The target is a transposable element protein from Prunus, and the sequence shown may be one domain of it.

Target sequence: MEQSGSKTSHAEKPEKLKGTDFKRRFLDFKMVDSKPVVKQVEDLQKIIHEILAEGMKINESFQVAFLIEKLPQNWKEFKSYLKHKRKEMSMEDLIIRLRIKEDN

Starting antibody Fv, heavy chain (H:) and light chain (L:), each numbered sequentially from its first residue: VH: EVQLVQSGGDLVQPGGSLRLSCAVSGFTVSSFGMTWVRQAPGRGLEWVSLIYDDGSIYYADSVKGRFTISRDNSKNTLYLQMNSLRVEDTAVYYCARGLGEYRLNQFLLYWGQGTLVTVSS VL: DIQMTQSPSALSASVGDRVTITCQASQDINKELNWYQQKPGKAPKLLIYDASYLRTGVPSRFSGGGSGTDFTFTISSLQPEDIATYYCHQGYSDRSTFGQGTKVELK

Co-folded model of the target and the binder:
């Protein structure tokens, strides 16, 4: 069931990569302040899983950087901390840090 | 890919010295807290030492003054210098990495394969 | 130092049994309690951190709970590959400590 009674989806987005639908969902992914970050990370990981299952590879350090960039606005101080102080972490490291932060 | 590869285990006499190495890859050794844990044959796990990412260092009372934890960024390696060794220091020694931030739970996420130190006369 | 008292020191159970291990800290450690599995000849593996959070890839039959001084670790349906020694560990202090371990064997 495709959602979106909204007309905002009329805008055609030129695919600067190869024009696949899952790549567009990945690049357009957004987090909102009103939903728990850990749940939104799960949503992103499902998209990543689909990309990997189709044989495409996404470098882990890129996945980490991408997830950090997508953190919602109300996490901007923690996002800055991650970008400047914790540049070298695995996805596992990052998810653990996000879980701990959200529970505080 | 995070990896911790250990070396330096040996058979030594009481009073001797030995340096253990833990070469890390997939991260810079000084960017995370690093821990040594040991396990005497047939016994449980015993924490030995911790160096935080900021360089703060802690030791178990049983090794304080005899063991020195250190790291070398140019070789991306954690060390444990063990002096004045005793028979009760006989154990498999593990290096491990957590997140290593002060004020966070110090769980140990990645572990080396372990190296045996035997202290025997 | 914070002392961790783990119980029992050993147990035997059949495949499919529910296994429960307890861990008591000598002082309040909030939820900063971790559980490791160790098989003979292998390094320990972190299963649970912060009392109840499963590490990614750990089967859902493993669970943990508690806070303060009293903690539990549960395997809801023991499998043959779960035969191992389990350790609790407090990461609250700069000088962390482990429980003495619980050896889980097949009956």
């Amino acid at each position: 069931m495709e959602q979106s009674g909204s007309k905002t989806s009329h805008a055609e987005k030129p695919e600067k990569l190869k024009g696949t639908d899952f790549k567009r969902r990945f690049l357009d992914f957004k987090m909102v302040d009103s939903k728990p970050v850990v749940k939104q990370v799960e949503d992103l990981q499902k998209i990543i899983h689909e990309i990997l299952a189709e044989g495409m590879k996404i470098n882990e350090s890129f996945q980490v950087a991408f997830l950090i960039e997508k953190l919602p606005q109300n996490w901007k101080e923690f996002k800055s901390y991650l970008k400047h102080k914790r540049k070298e972490m695995s996805m596992e490291d990052l998810i653990i840090r996000l879980r701990i932060k959200e529970d505080n | 890919e995070v990896q911790l590869v250990q070396s330096g285990g040996d058979l030594v006499q009481p009073g001797g010295s030995l340096r253990l190495s833990c070469a890390v890859s997939g991260f810079t050794v000084s960017s995370f807290g690093m821990t040594w844990v040991r396990q005497a044959p047939g016994r449980g796990l015993e924490w030995v030492s911790l160096i935080y990412d900021d360089g703060s260092i802690y030791y178990a009372d049983s090794v304080k003054g005899r063991f020195t934890i250190s790291r070398d960024n140019s070789k991306n390696t954690l060390y444990l210098q063990m002096n004045s060794l005793r028979v009760e220091d006989t154990a498999v020694y593990y290096c491990a990495r957590g997140l290593g931030e002060y004020r966070l739970n110090q769980f140990l996420l990645y572990w080396g394969q372990g190296t045996l130190v035997t202290v025997s006369s | 130092d914070i002392q961790m008292t783990q119980s029992p020191s050993a147990l035997s159970a059949s495949v499919g049994d529910r296994v429960t291990i307890t861990c008591q800290a000598s002082q309040d450690i909030n939820k900063e309690l971790n559980w490791y599995q160790q098989k003979p000849g292998k390094a320990p593996k972190l299963l649970i951190y912060d009392a109840s959070y499963l590490r990614t890839g750990v089967p859902s039959r493993f669970s943990g709970g508690g806070s303060g001084t009293d903690f539990t670790f549960t395997i809801s349906s023991l499998q043959p590959e779960d035969i191992a020694t389990y350790y609790c560990h407090q990461g609250y202090s700069d000088r962390s400590t482990f429980g003495q371990g619980t050896k889980v064997e097949l009956k």

Every structure here, and every rise or fall in binding, is a computational estimate and not a measurement.

The first mutant carries H:Arg97Lys, H:Leu104Glu and H:Leu109Thr in CDR-H3, plus L:Asp50Gly in CDR-L2. In the template, H:Arg97 forms a salt bridge with the target's Asp93, and H:Leu109 packs against Glu92 and Ile96. H:Leu104 and L:Asp50 only graze Ile100. Note on this quartet: predicted binding goes down, so the template stays. H:Lys97 keeps its salt bridge, but H:Thr109 merely brushes Ile96, and L:Gly50 touches nothing steadily. H:Glu104 makes only slight contact, with Tyr81 and Arg97. A likely contributor is H:Thr109, which is smaller and less greasy than leucine beside Ile96.

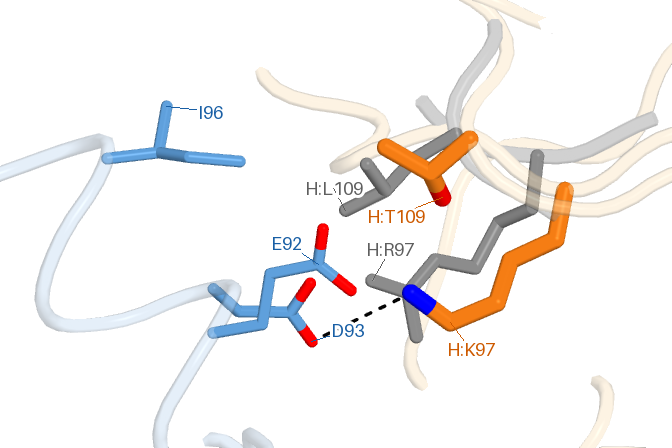
H:Leu109Thr and H:Arg97Lys near target residues Glu92, Asp93 and Ile96, with the old side chains gray, the new ones orange and the target's residues blue. The close-ups each come from a single predicted structure, whose polar contacts are dashed; a bond that most other predictions lack is treated as absent in the text.

The second mutant combines H:Glu101Asp and H:Phe107Ile in CDR-H3 with L:Asn30Ser in CDR-L1 and L:Tyr53His in CDR-L2. H:Glu101 hydrogen-bonds to Tyr81 and forms salt bridges with Arg86 and Arg97. H:Phe107 packs on Ile96. L:Tyr53 packs on Arg99 and Asp103 and hydrogen-bonds to Asp103, while L:Asn30 has no steady contact. The outcome for engagement of the target is a predicted improvement, and this mutant becomes the template. H:Asp101 now packs on Tyr81 without those salt bridges, L:His53 keeps its hydrogen bond to Asp103, and H:Ile107 reaches both Ile96 and Ile100. That extra hydrophobic contact may help, though the four mutations can't be separated.

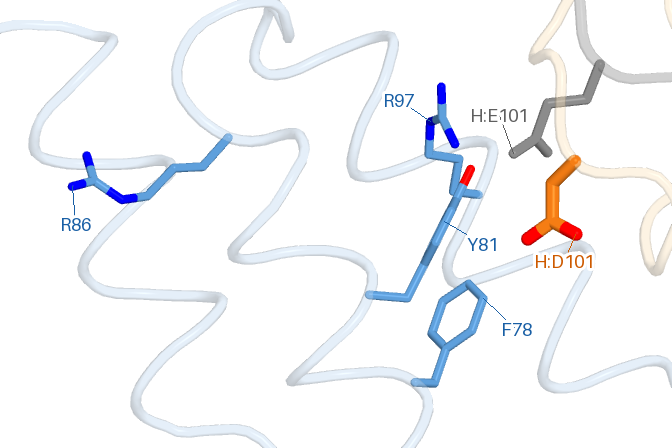
H:Glu101Asp near target residues Phe78, Tyr81, Arg86 and Arg97.

The third mutant has H:Phe27Asp in CDR-H1, H:Leu99Glu and H:Leu104Asp in CDR-H3, and L:Asp50Gly again. H:Leu99 packs on Ile96 and Arg97, and its backbone hydrogen-bonds to Arg97. H:Leu104 packs on Phe78, Arg97, Ile100 and Lys101. L:Asp50 packs on Ile100 and Asp103, with its negative charge close to that of Asp103, and H:Phe27 grazes Glu88. These four on the target: probable impairment, and a large one. The template is unchanged. The model can't place this mutant reliably, so its new contacts are unknown. Putting acids where two leucines met hydrophobic residues is a plausible cause.

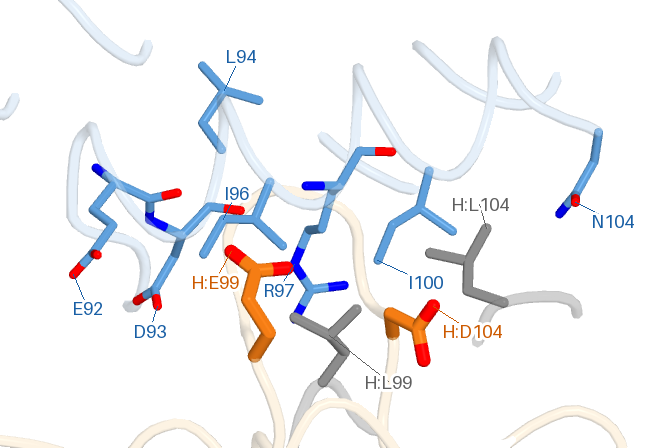
H:Leu104Asp and H:Leu99Glu, laid onto the earlier design's pose, near target residues Glu92, Asp93, Leu94, Ile96, Arg97, Ile100 and Asn104.

The fourth mutant brings H:Gly33Gln in CDR-H1, H:Ile57Thr in CDR-H2, and H:Tyr102Lys and H:Leu108Gly in CDR-H3. None of the four old residues has a steady contact with the target. The combination is a predicted gain for binding, and it becomes the template. The new residues don't touch the target steadily either. The changes appear elsewhere: H:Asp101 now forms a salt bridge with Arg97 and H:Leu99 adds packing on Asp93, while H:Ser31 loses a backbone hydrogen bond to Lys85. The contacts don't show how the mutations would cause this.

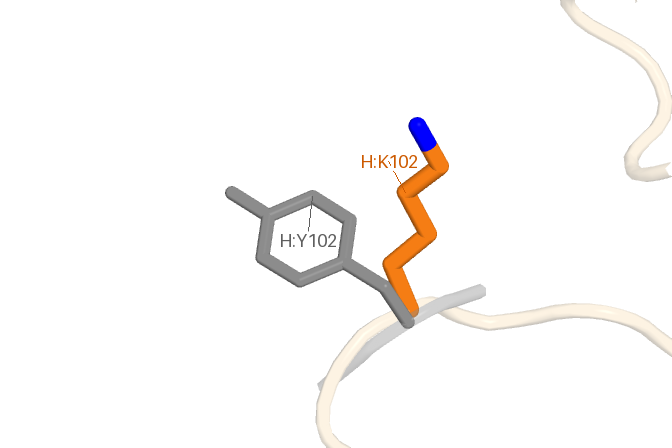
H:Tyr102Lys, with no target residue close enough to be drawn.

The fifth mutant carries H:Phe27Met in CDR-H1, H:Leu99Pro in CDR-H3, L:Tyr49Met in the light-chain framework and L:Leu54Ile in CDR-L2. H:Leu99 packs on Asp93, Ile96 and Arg97 and keeps its backbone hydrogen bond to Arg97. L:Tyr49 packs on Ile96, Arg99 and Ile100 and hydrogen-bonds to Arg99. H:Phe27 and L:Leu54 only skim Glu88 and Arg99. Honestly, this mutant looks like a big step backward in the predictions, and the template holds. No trustworthy placement emerges. Methionine lacks tyrosine's ring and hydroxyl, which may cost the contacts with Arg99.

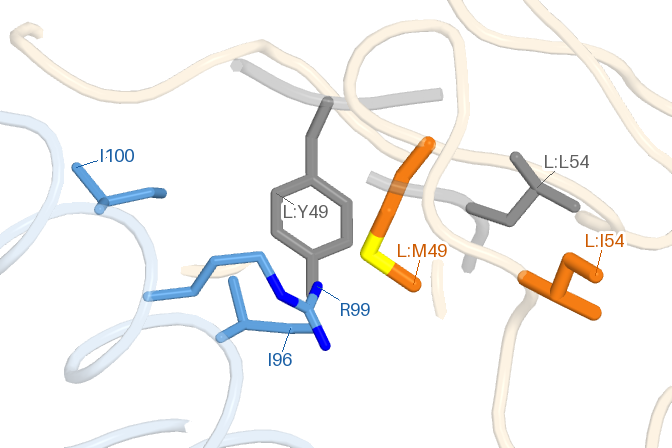
L:Tyr49Met and L:Leu54Ile near target residues Ile96, Arg99 and Ile100.

The sixth mutant pairs H:Arg97Lys and H:Tyr110Leu in CDR-H3 with L:Lys31Glu and L:Glu32Leu in CDR-L1. H:Arg97 holds its salt bridge with Asp93, H:Tyr110 hydrogen-bonds to Glu92, L:Lys31 packs on Asp103, and L:Glu32 grazes Asn104. Note on this set: predicted binding goes down sharply, and the template stays. H:Lys97 preserves the salt bridge, but H:Leu110 has no steady contact. L:Glu31 sets a negative charge near Asp103, and L:Leu32 still just grazes Asn104. The lost hydrogen bond and the new like-charge pair are both reasonable suspects.

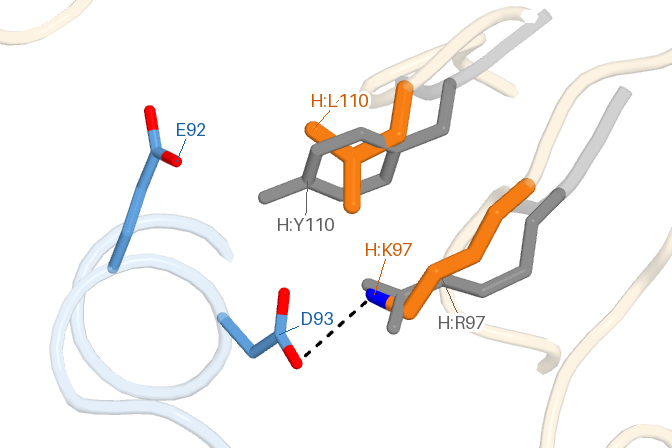
H:Arg97Lys and H:Tyr110Leu near target residues Glu92 and Asp93.

The seventh mutant has H:Leu99Trp and H:Asn105Trp in CDR-H3, L:Glu32Ser in CDR-L1 and L:Asp50Asn in CDR-L2. H:Leu99 has its packing and backbone bond as before, H:Asn105 packs on Ile100, L:Glu32 grazes Asn104, and L:Asp50 packs on Ile100 and Asp103. The outcome for engagement of the target is a large predicted loss, so the template remains. H:Trp99 gains Ile100 but gives up Asp93, and H:Trp105 loses Ile100. L:Asn50 even hydrogen-bonds to Asp103. With contacts both gained and lost, the size of the drop isn't explained.

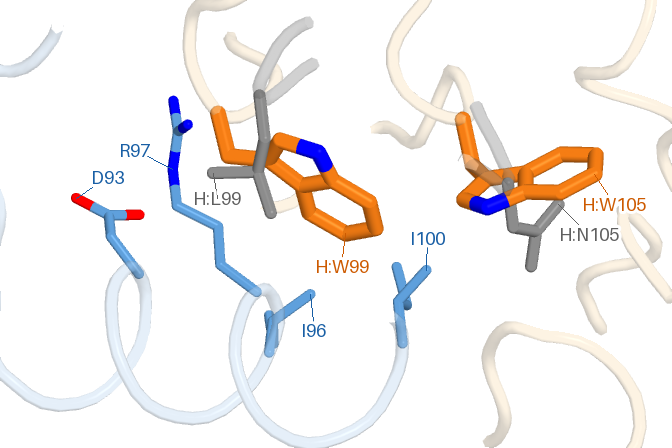
H:Leu99Trp and H:Asn105Trp near target residues Asp93, Ile96, Arg97 and Ile100.

The eighth mutant carries H:Leu104Thr and H:Leu109Trp in CDR-H3, with L:Asp50Glu and L:Thr56Val in CDR-L2. H:Leu104 packs on Phe78, Ile100, Lys101 and Asn104, and H:Leu109 on Ile96. L:Asp50 sits against Ile100 and Asp103, and L:Thr56 just meets Glu92. These four on the target: probable impairment, again large, with the template kept. The mutant's pose is too uncertain to read contacts from. Threonine is smaller and more polar than leucine, so it may fill the space near Phe78 and Ile100 poorly.

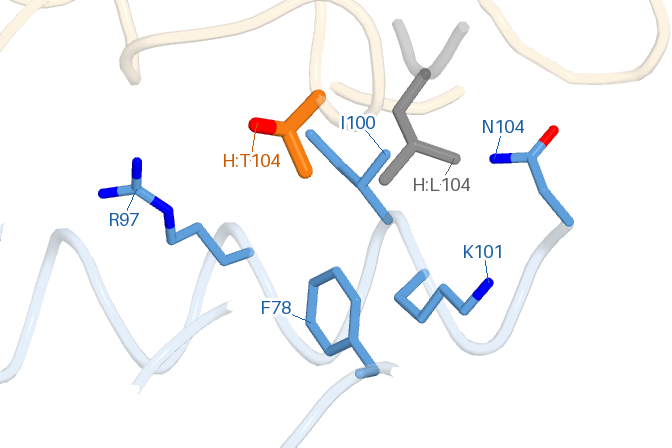
H:Leu104Thr, laid onto the earlier design's pose, near target residues Phe78, Arg97, Ile100, Lys101 and Asn104.

The ninth mutant combines H:Gln33Phe in CDR-H1, H:Thr57Ile in CDR-H2, and H:Asp101Glu and H:Ile107Leu in CDR-H3. H:Asp101 hydrogen-bonds to Tyr81, packs on Tyr81 and Arg97, and forms a salt bridge with Arg97. H:Ile107 lightly touches Ile96 and Ile100; the other two have no steady contact. This mutant is a predicted loss for binding, and the template stands. H:Glu101 keeps the salt bridge and packing but drops the hydrogen bond to Tyr81, while H:Leu107 retains only a light touch on Ile100. The missing hydrogen bond may contribute.

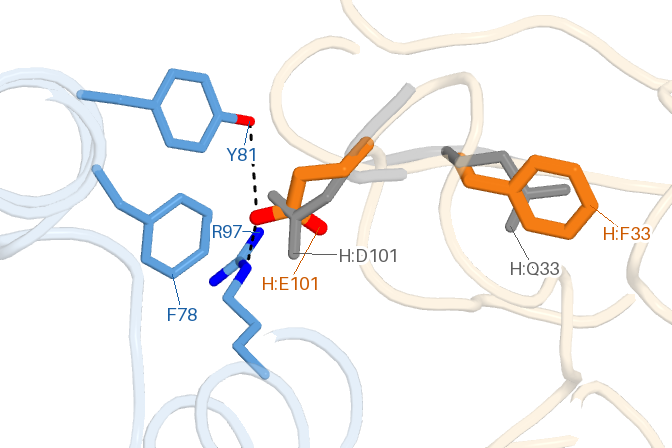
H:Asp101Glu and H:Gln33Phe near target residues Phe78, Tyr81 and Arg97.

The tenth mutant has H:Phe27Trp in CDR-H1, H:Asp53Glu in CDR-H2, H:Leu99Tyr in CDR-H3 and L:Asp50Met in CDR-L2. H:Phe27 and H:Asp53 graze Glu88 and Lys85, while H:Leu99 and L:Asp50 have their usual packing. Honestly, the mutant looks like a large step backward by prediction, and the template is retained. H:Glu53 gains a salt bridge with Lys85, and H:Tyr99 adds Ile100 but loses Asp93. L:Met50 keeps Ile100 only. Meanwhile H:Asp101 loses its salt bridge with Arg97, which may outweigh the gains.

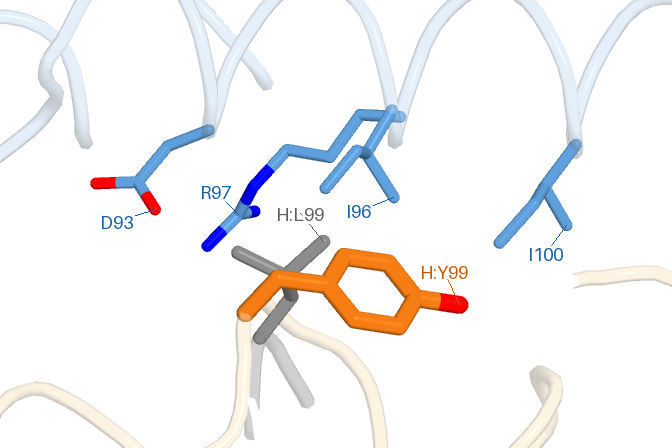
H:Leu99Tyr near target residues Asp93, Ile96, Arg97 and Ile100.

The eleventh mutant carries H:Thr28Ser and H:Ser31Asn in CDR-H1, H:Asp53His in CDR-H2 and L:His53Phe in CDR-L2. H:Thr28 hydrogen-bonds to Glu88 through both backbone and side chain. H:Ser31 and H:Asp53 barely reach Glu88 and Lys85, and L:His53 packs on Arg99 and hydrogen-bonds to Asp103. Note on this group: predicted binding goes down, by a lot, and the template stays. H:Ser28 loses both hydrogen bonds, although H:Asn31 gains a backbone one to Lys85. L:Phe53 packs on Arg99 and Asp103 but, lacking a polar side-chain group, can't replace histidine's hydrogen bond, a likely part of the cost.

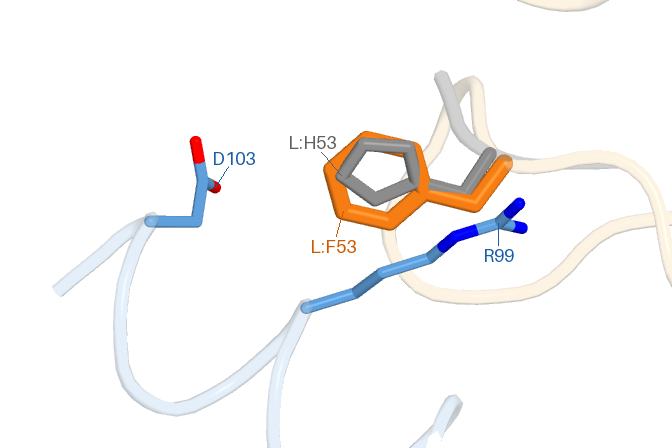
L:His53Phe near target residues Arg99 and Asp103.

The twelfth mutant brings H:Leu99Asp and H:Gly100Arg in CDR-H3, and L:Asp50Phe and L:Leu54Lys in CDR-L2. H:Leu99 packs on Asp93, Ile96 and Arg97, L:Asp50 on Ile100 and Asp103, and H:Gly100 and L:Leu54 only skim Tyr81 and Arg99. The outcome for engagement of the target is a large predicted loss, leaving the template in place. Its contacts can't be modelled with confidence. An aspartate at H:99 would bring negative charge toward Asp93, a plausible penalty.

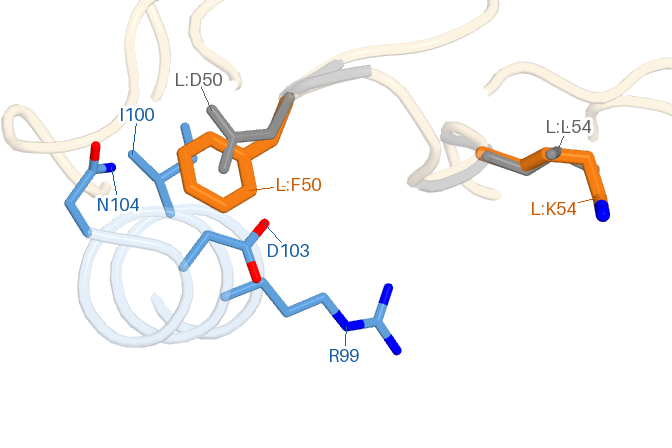
L:Asp50Phe and L:Leu54Lys, laid onto the earlier design's pose, near target residues Arg99, Ile100, Asp103 and Asn104.

The thirteenth mutant has H:Arg97Met, H:Leu99Ala and H:Leu104Ile in CDR-H3, plus L:Tyr49Ala in the framework. All four old residues are engaged: H:Arg97 with Asp93, H:Leu99 with Asp93, Ile96 and Arg97, H:Leu104 with Phe78, Ile100, Lys101 and Asn104, and L:Tyr49 with Ile96, Arg99 and Ile100. These four on the target: probable impairment, and a large one. The template is untouched. The prediction settles on no dependable arrangement. Methionine can't form a salt bridge and alanine offers little surface, so several contacts probably weaken together.

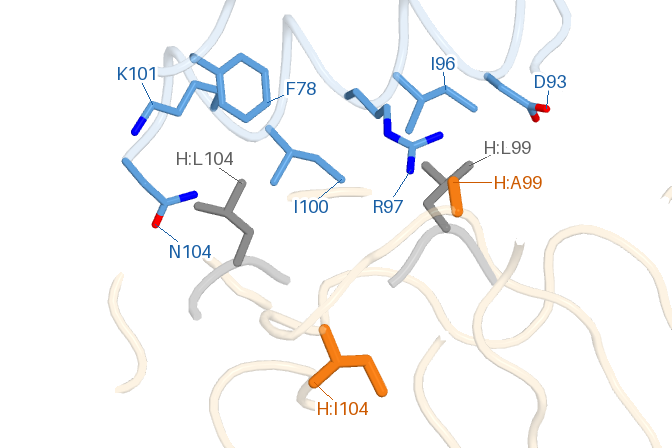
H:Leu99Ala and H:Leu104Ile, laid onto the earlier design's pose, near target residues Phe78, Asp93, Ile96, Arg97, Ile100, Lys101 and Asn104.

The fourteenth mutant combines H:Asp53Ser in CDR-H2, H:Leu104Val in CDR-H3, L:Ser30Leu in CDR-L1 and L:Asp50Tyr in CDR-L2. H:Leu104 and L:Asp50 pack as before, while H:Asp53 and L:Ser30 brush Lys85 and Asn104. This mutant is a large predicted loss for binding, and the template carries on. The modelled pose shifts, and none of the four new residues has a steady contact. H:Leu99 also loses Ile96 and Arg97. Tyrosine's bulk at L:50 may contribute to the shift, but that can't be isolated.

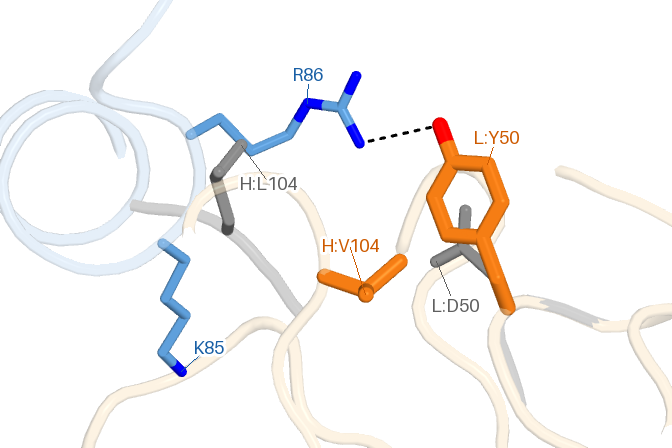
L:Asp50Tyr and H:Leu104Val, with the old binder laid onto the new pose, near target residues Lys85 and Arg86.

The fifteenth mutant carries H:Ser31Lys in CDR-H1, H:Arg97Trp and H:Asn105Asp in CDR-H3, and L:Tyr49Asn in the framework. H:Arg97 bridges to Asp93, H:Asn105 packs on Ile100, L:Tyr49 packs on Ile96, Arg99 and Ile100 and hydrogen-bonds to Arg99, and H:Ser31 grazes Glu88. Honestly, this mutant looks like a major step backward, as predicted, and the template is kept. The new contacts can't be read reliably. Tryptophan has no charge to pair with Asp93, so losing that salt bridge is a fair suspicion.

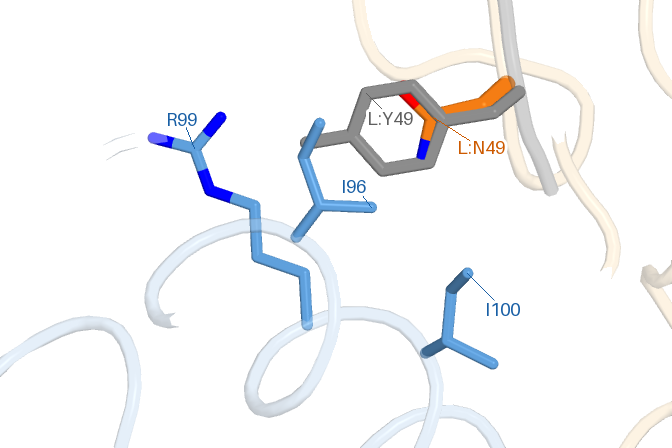
L:Tyr49Asn, laid onto the earlier design's pose, near target residues Ile96, Arg99 and Ile100.

The overall best is the fourth mutant, which carries eight mutations from the second and fourth rounds and is predicted to bind far better than the start.

Final antibody Fv, heavy and light chains: VH: EVQLVQSGGDLVQPGGSLRLSCAVSGFTVSSFQMTWVRQAPGRGLEWVSLIYDDGSTYYADSVKGRFTISRDNSKNTLYLQMNSLRVEDTAVYYCARGLGDKRLNQIGLYWGQGTLVTVSS VL: DIQMTQSPSALSASVGDRVTITCQASQDISKELNWYQQKPGKAPKLLIYDASHLRTGVPSRFSGGGSGTDFTFTISSLQPEDIATYYCHQGYSDRSTFGQGTKVELK

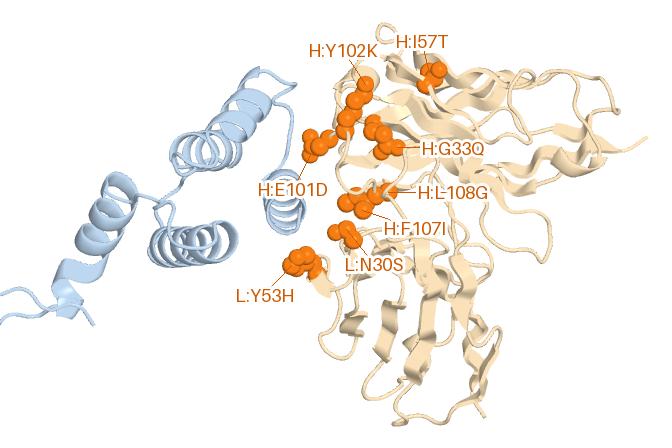
The whole final complex, with the target pale blue, the binder pale orange and the side chains that differ from the start as orange spheres.

What the predictions favor is a hydrophobic center ringed by matched charges and hydrogen bonds. In CDR-H3, they favor leucine at H:99 and H:104, against Ile96 and around Phe78 and Ile100. Every replacement tried at either position, whether acidic, smaller, branched or aromatic, falls in a losing mutant. H:Leu109 adds packing on Ile96, and neither threonine nor tryptophan there appears in a winner.

Around that center, H:97 wants a positive charge for Asp93. Lysine keeps the salt bridge, so the losses that include it may come from its companions. H:Asp101 suits Tyr81 and Arg97, H:Tyr110 suits Glu92, and H:Thr28 suits Glu88. On the light chain, L:49 favors tyrosine, L:53 favors a side chain that can hydrogen-bond to Asp103, and L:31 favors a positive charge near it. L:Asp50 is a puzzle: it sits close to Asp103 with the same charge, yet every swap tried there belongs to a losing mutant.

The predictions advise against acids near Asp93 and Asp103, polar swaps in the leucine core, and extra bulk at H:99. Because mutations always came in fours, these are leanings for each position, not isolated effects. The fourth mutant adds a reminder that residues without steady target contact can still accompany a predicted gain.